Reading a nanobody interface on an endonuclease, one edit at a time

An arginine sits on a loop just past the end of a helix in an endonuclease from Alcaligenaceae, placing a long, positively charged side chain beside a surface rich in valines. That surface was the target site for a series of nanobody variants, with edits chosen by a script. All the structures and binding outcomes here are predictions, with no affinity measurements behind them.

The target sequence, which may be one domain of the protein: MTEATALTLVLPWPDMRLMPNRKNGRHWGGVQSAKEQARRDGRVVAAVELGRRRFIGGDRVPVKVTFMSPDRRGRDLDNLLACIKPQIDGIAKALGIDDRRFRPLVVDDGVDPAKRGYLKIEVGEL

The starting nanobody: QVQLVETGGGLVQPGGSLRLSCTASGFPFGVLRMNWVRQAPGKGLEWLSSIGPLGDEKTYADSVKGRFTISRDNAKNTLYLQMNSLQPDDTAVYFCARGPLSEGIRDFDYWGQGTQVTVSS

Computed backbone of the complex, before any changes:
């Protein structure tokens, strides 16, 4: 059994039902379900990539999130970042750390050449 | 429900080539690491190759390096193993499996049922 101080994770593109400016209406079971799935995705992906290793981090664990867009349309990074809070929570749970330790948080973007969209999340010593 | 299905096995002469496919369903294939493992008759499981979620991070066991090439097509949810210069001791059941980059296969959580490859003259 070994230790990990850094992980590189790939996650699905954010579910647009989680956009922060979206007004809730009469059809809102989908939002809670989307949050639960996103949290599960973060937990499963991090757990699978960690394997049997223990994640070792200090009081501050750096995180870099790169949004690899499915197309060339411009997007508001603040809104995209808000969508991924449940995925981040799931990652923290899988690593056994409090997500308040995720400091600093770096956000970047790019274009996915395969046009499907995804997140690249780098946790720990980068 | 997670499902992995291998195809493309068969009988091939020494020096020949085969391409194995593994079709995935029930999970977001393009965000998880995939692996090839084989089991020769009467032997234990041997890890062969791993590929990262994006298809650019590839590793190989020494026994197959240079002869086998792992790849994936995330649009088709399919993992591939191109096997060249096959020899009789490559005869085995070949499995695809989901799991981390690891020297041990104990962390692989889902496995296909396997496809038989037989290298014989």

Numbering runs sequentially along each chain and follows no antibody scheme. In the starting model, all three binding loops reached the target. In CDR1, V31 lay against the target's V10, L11, P12 and V45, and L32 against its V45 and V48. In CDR2, P53 met target V10 and L54 met target Y118. In CDR3, P100 rested on target V48 and E49, while D107 touched target G51 and formed a salt bridge and a hydrogen bond with R52, the loop arginine. The binder's R106 put a second positive charge close by. Each edit was made on the best variant so far, called the working design, and compared with it.

The first design carried R33E, reversing the charge of a CDR1 arginine that had no steady contact with the target. The modelled interaction got weaker, and the edit was dropped. The variant could not be placed on the target with confidence, so any explanation is tentative, but a glutamate may have been unwelcome near the target's acidic E49.

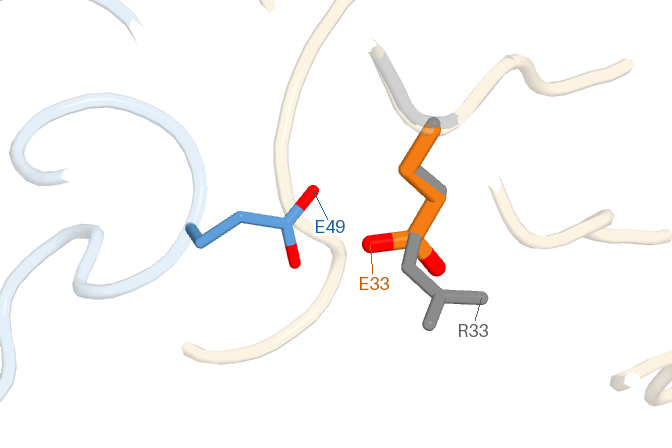
R33E laid onto the earlier design's pose near target E49, with the old side chain in gray, the new one in orange and the target residue in blue. Only one of the repeated predictions is pictured each time, with dashes for its possible hydrogen bonds; the text follows the consensus of the predictions, so the two can differ.

G104D replaced a CDR3 glycine that likewise had no lasting contact. This made the modelled interaction much stronger, and the variant became the working design. The aspartate made no steady contact either, although the binder's R106 now leaned on target R52. The contacts hardly explain so large a gain; the edit may have restrained the loop or offset the two nearby positive charges.

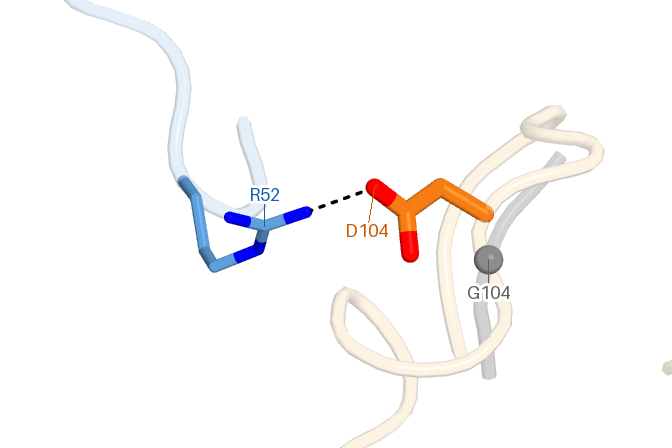
G104D, shown with target R52.

In CDR1, V31Y changed a valine that was then touching the target's V10, L11 and P12. The modelled interaction strengthened greatly, and Y31 was carried forward alongside D104. The tyrosine kept all three contacts and also reached target R116. Backbone hydrogen bonds appeared from binder G30 to target R116 and from binder R106 to target R52, though binder R106 and D107 stopped packing against R52. A broad ring probably covered this largely nonpolar patch better than a short valine could.

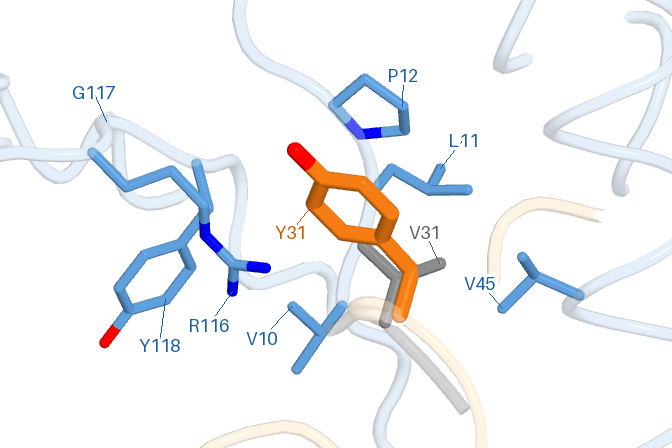
V31Y among target V10, L11, P12, V45, R116, G117 and Y118.

R106K swapped one positive side chain for another in CDR3, where the arginine sat close to target R52 and made a backbone hydrogen bond to it. The modelled interaction stayed about the same, so R106 remained. Lysine preserved the hydrogen bond and packed against R52. A bond made through the backbone need not depend on the side chain, which may explain the tolerance.

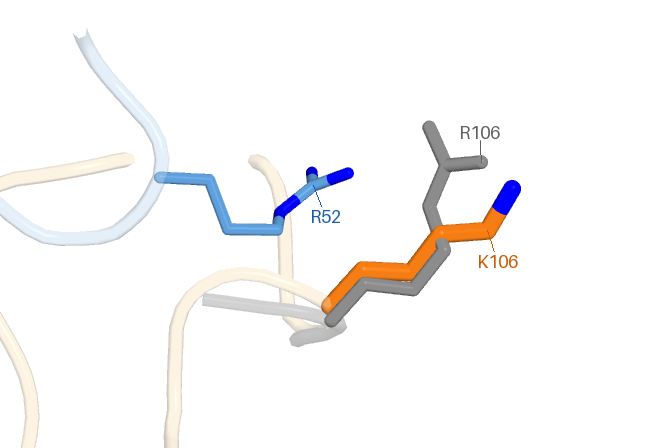
R106K beside target R52.

P53F put an aromatic ring in place of the CDR2 proline that rested on target V10. The result was a much weaker modelled interaction, and the proline stayed. Yet the phenylalanine touched both V10 and Y118 on the target, while binder Y31 gained contact with target Y118 and binder R106 with target R52. Proline restricts the backbone, so losing the loop's shape may have cost more than the extra contacts returned.

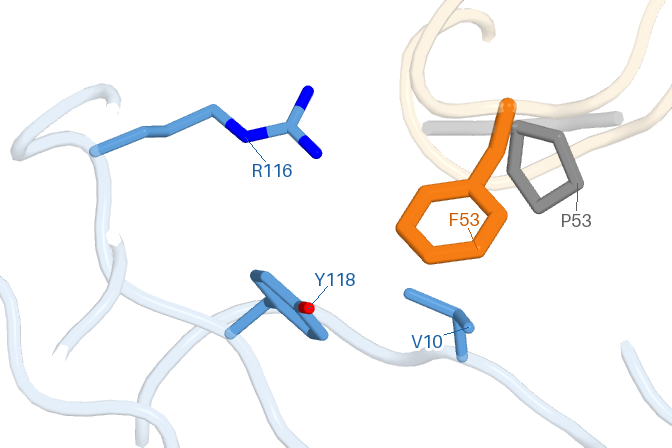
P53F with target V10, R116 and Y118.

Near the end of CDR3, D109M replaced an aspartate that only grazed target V48. The modelled interaction weakened sharply, and the edit was set aside. Methionine found no steady partner on the target, leaving the contacts with little to say about the loss. An aspartate here often helps organize the base of CDR3 in antibodies, and it may have done so in this one.

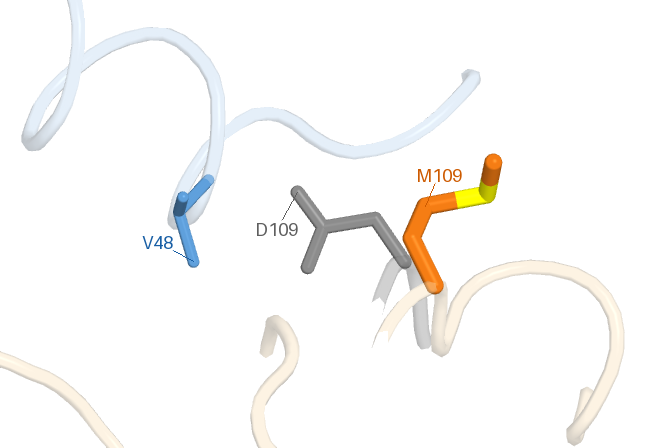
D109M near target V48.

D104K reversed the charge of the CDR3 aspartate, which in the working design now formed a salt bridge with target R52. The modelled interaction became weaker, so D104 was retained. The lysine merely brushed target T2, and R52 lost both its hydrogen bond from binder R106 and its salt bridge with binder D107. Together with the glycine comparison, this suggested that position 104 favored negative charge near the target's arginine.

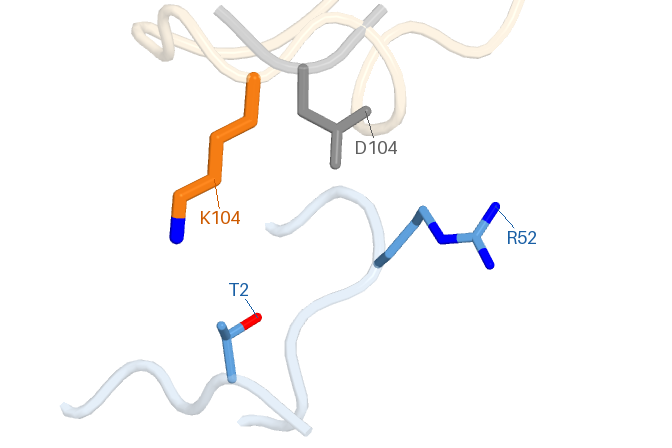
D104K, shown with target T2 and R52.

Y31K exchanged the CDR1 tyrosine, which lay across target V10, L11, P12 and R116, for a lysine. A far weaker modelled interaction followed, and the tyrosine was kept. No reliable pose emerged from which to read new contacts. Plausibly, a flexible, charged chain was a poor substitute for a ring on a nonpolar patch, particularly with the target's positive R116 at its edge.

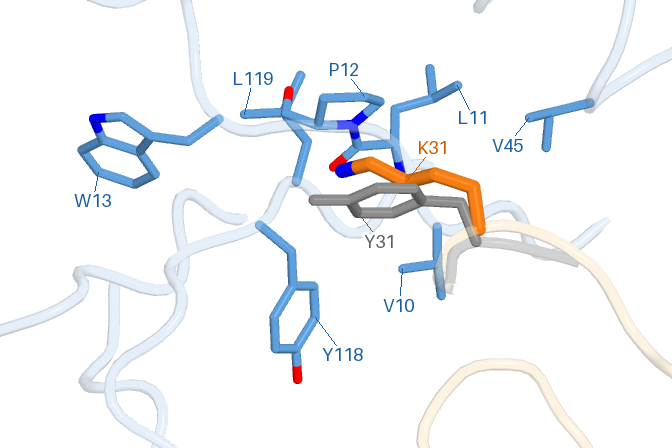
Y31K laid onto the earlier design's pose, with target V10, L11, P12, W13, V45, Y118 and L119.

One position along, L32S put a small polar residue where leucine had nestled against V45 and V48 on the target's helix. The modelled interaction got much weaker, and the working design was unchanged. Serine held no steady contact. Elsewhere, binder R33 gained a salt bridge with target E49, and binder R106 and D107 added contacts with target R52, but these apparently could not make up for the lost hydrophobic packing.

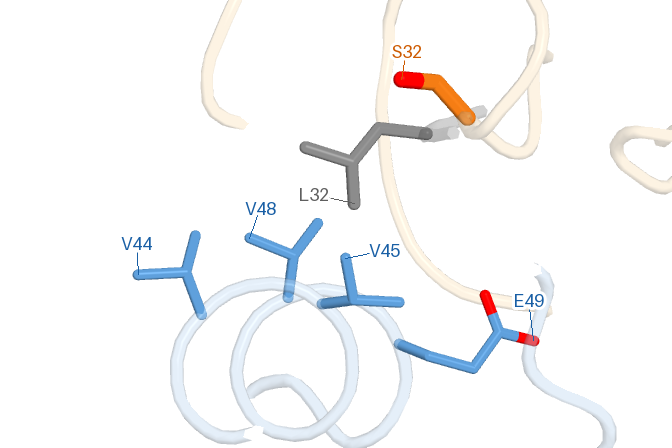
L32S with target V44, V45, V48 and E49.

D107W brought a tryptophan into CDR3 in place of an aspartate that was salt-bridged to target R52. This weakened the modelled interaction and was not carried forward. The ring settled against target R53 instead, binder D104 lost its own salt bridge to R52, and binder R106 no longer held its charge close to that arginine. The bulky side chain may have shifted how the loop sat.

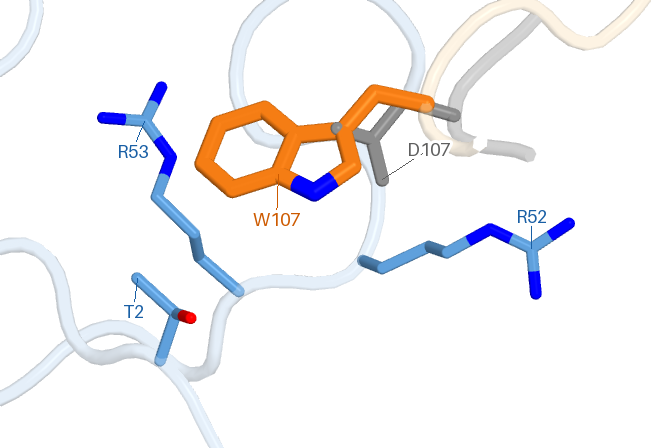
D107W with target T2, R52 and R53.

L32I replaced the CDR1 leucine on target V45 and V48 with its isomer. The modelled interaction grew stronger, and I32 joined Y31 and D104 in the working design. Isoleucine touched the same two valines, and binder P100 picked up a contact with target G51. Unlike serine, isoleucine kept the position hydrophobic, and branching closer to the backbone may have given it a snugger fit against the helix.

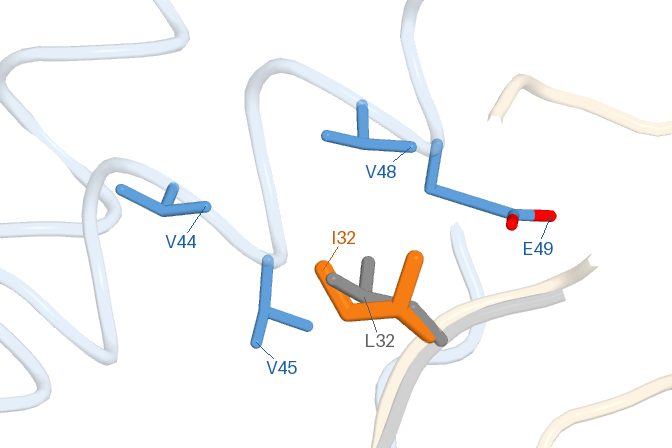
L32I with target V44, V45, V48 and E49.

D107Q removed the charge from the CDR3 aspartate paired with target R52, while keeping the position polar. There was little change in the modelled interaction, and D107 stayed. Glutamine packed against R52 and hydrogen-bonded to its backbone. Meanwhile, R52 lost its salt bridge with binder D104, along with the hydrogen bond and nearby positive charge of binder R106. Gains and losses may have balanced, which suggested that lost salt bridges alone did not explain the tryptophan result.

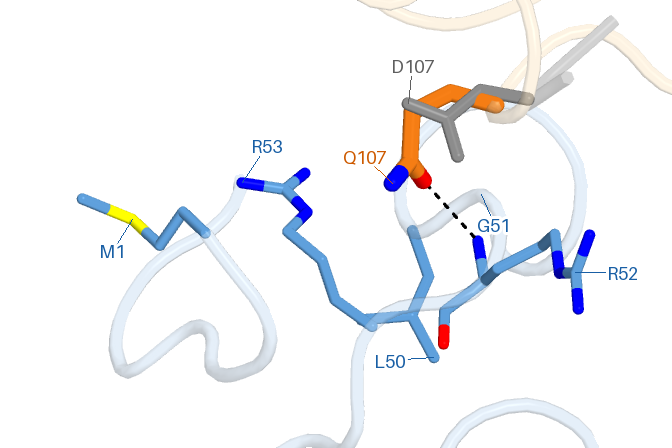
D107Q among target M1, L50, G51, R52 and R53.

Y31F took the hydroxyl off the CDR1 ring that covered target V10, L11, P12 and R116. The modelled interaction held about level, and the working design kept its tyrosine. Phenylalanine touched the same four residues. Set beside valine and lysine at this position, it pointed to the aromatic ring as the useful feature, with the hydroxyl adding little.

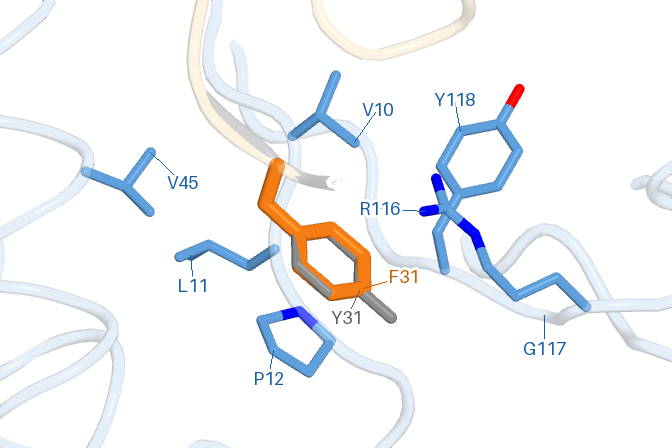
Y31F among target V10, L11, P12, V45, R116, G117 and Y118.

At the start of CDR3, R98W replaced an arginine that lay against target V48. The modelled interaction came out much weaker, and the edit was dropped. Tryptophan touched both V44 and V48 on the target, but binder D104 and D107 lost their salt bridges to target R52, and the charge of binder R106 was no longer near it. Changes so far along the loop hinted that residue 98 helped to position CDR3.

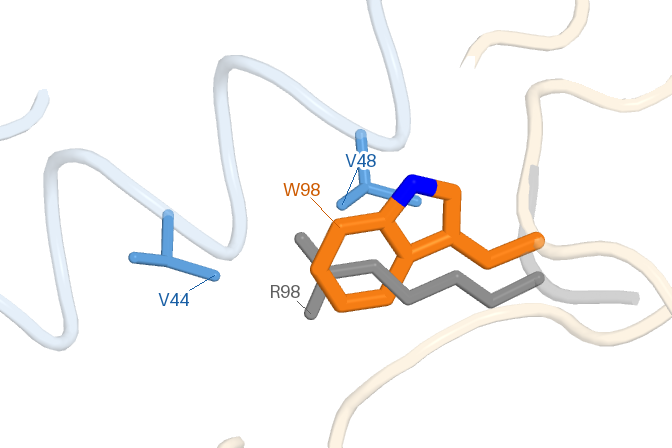
R98W beside target V44 and V48.

R106D reversed the CDR3 charge that sat near target R52, at the residue that also made a backbone hydrogen bond to it. The modelled interaction was essentially unchanged, so R106 remained. The new aspartate packed against R52 and formed a salt bridge with it, while binder D104 and D107 both lost theirs. The target's arginine seemed simply to have traded partners.

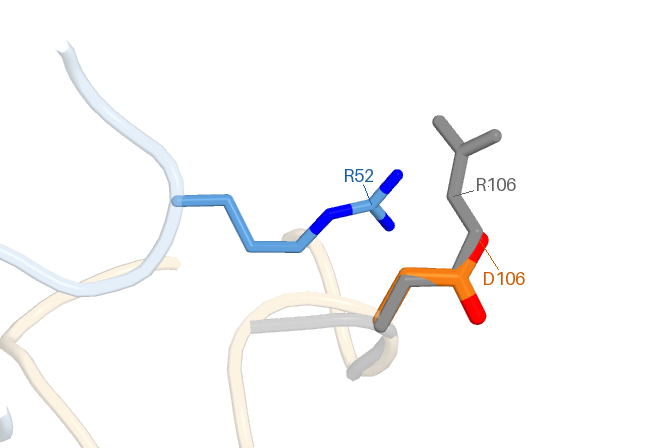
R106D beside target R52.

R98D put a short acidic side chain in place of the CDR3 arginine resting on target V48. It left the modelled interaction far weaker and was not kept. Aspartate still touched V48, so the contacts did not account for the loss. One possibility is that R98 paired with the binder's own D109 at the base of the loop, a common arrangement in antibodies that a second acid would disrupt.

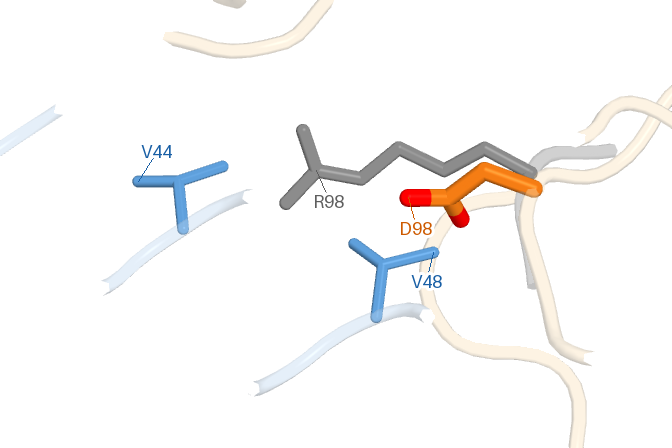
R98D with target V44 and V48.

R98M gave that same position against target V48 a long, uncharged side chain. Again the modelled interaction weakened greatly, and the arginine stayed. Methionine kept the V48 contact, and new ones appeared from binder P28, P100 and D107 to target V44, R53 and T2, respectively. However, binder P100 left target G51, and binder D104 and R106 lost their bonds to target R52. Since all three replacements touched V48, arginine probably offered something beyond packing, perhaps charge and hydrogen bonds that supported the loop.

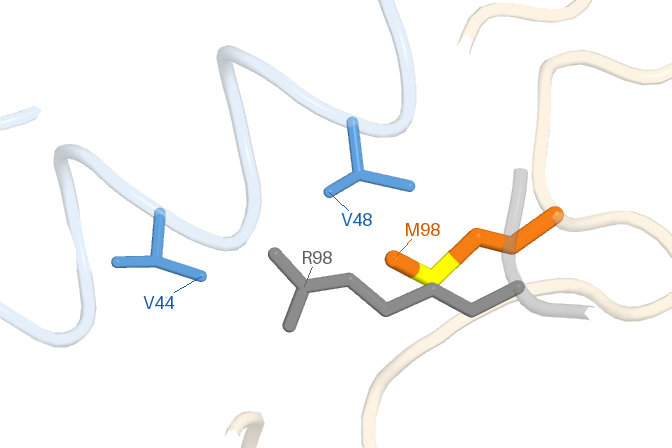
R98M near target V44 and V48.

D107S substituted a small polar residue for the CDR3 aspartate that formed a salt bridge with target R52. The modelled interaction was about as strong as before, and the edit was not adopted. Serine and binder R106 both packed against R52, while the salt bridge from binder D104 and the backbone hydrogen bond from R106 disappeared. As with glutamine, a modest polar side chain appeared to serve here without a charge.

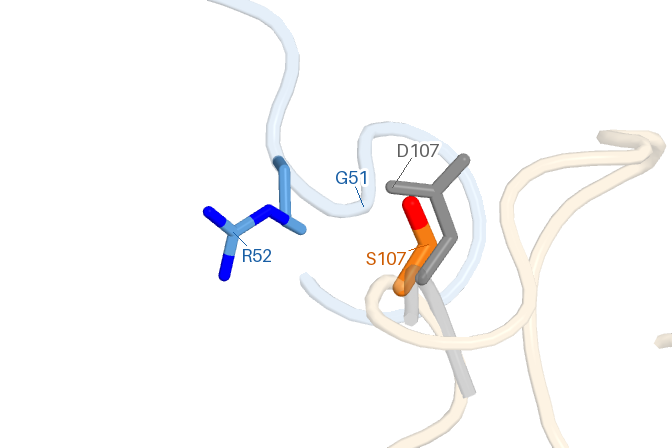
D107S with target G51 and R52.

The best design overall was V31Y/L32I/G104D, with a confidently predicted interface and a modelled interaction much stronger than that of the starting nanobody.

Its sequence: QVQLVETGGGLVQPGGSLRLSCTASGFPFGYIRMNWVRQAPGKGLEWLSSIGPLGDEKTYADSVKGRFTISRDNAKNTLYLQMNSLQPDDTAVYFCARGPLSEDIRDFDYWGQGTQVTVSS

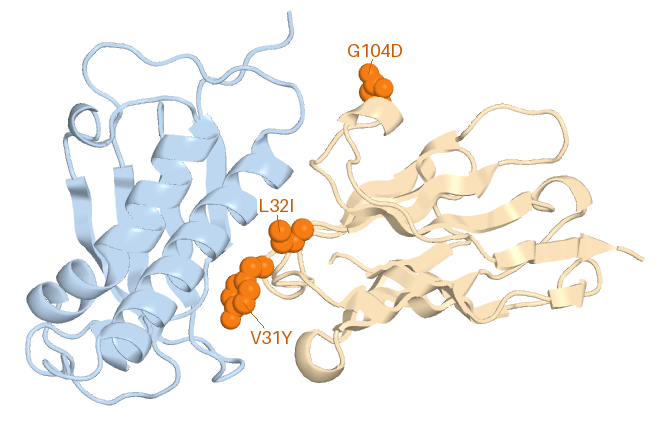
The whole final complex, with the target in pale blue, the binder in pale orange and the side chains that differ from the start as orange spheres.

Against this target, the predictions favored a binder with two hydrophobic anchors in CDR1. Position 31 did best with an aromatic ring, tyrosine or phenylalanine, spanning the target's V10, L11, P12 and R116. Position 32 called for a branched nonpolar side chain on target V45 and V48, with isoleucine ahead of leucine. Around them in the final model, binder G30 hydrogen-bonded to target R116, binder R33 paired with target E49, and the binder's P53 and L54 together covered target V10 and Y118.

In CDR3, the predictions favored aspartate at 104, near target R52, and keeping the binder's R98 and D109 at the base of the loop. Binder positions 106 and 107 were more forgiving: the former accepted either charge, and the latter took glutamine or serine about as well as aspartate. The binder edits to avoid were lysine at 31 or 104, serine at 32, glutamate at 33, large rings at 53 or 107, and every replacement tried at 98 or 109. Several of those added contacts while weakening the modelled interaction, so a new contact was a poor guide unless the anchors and the residues likely to shape the loops were also preserved.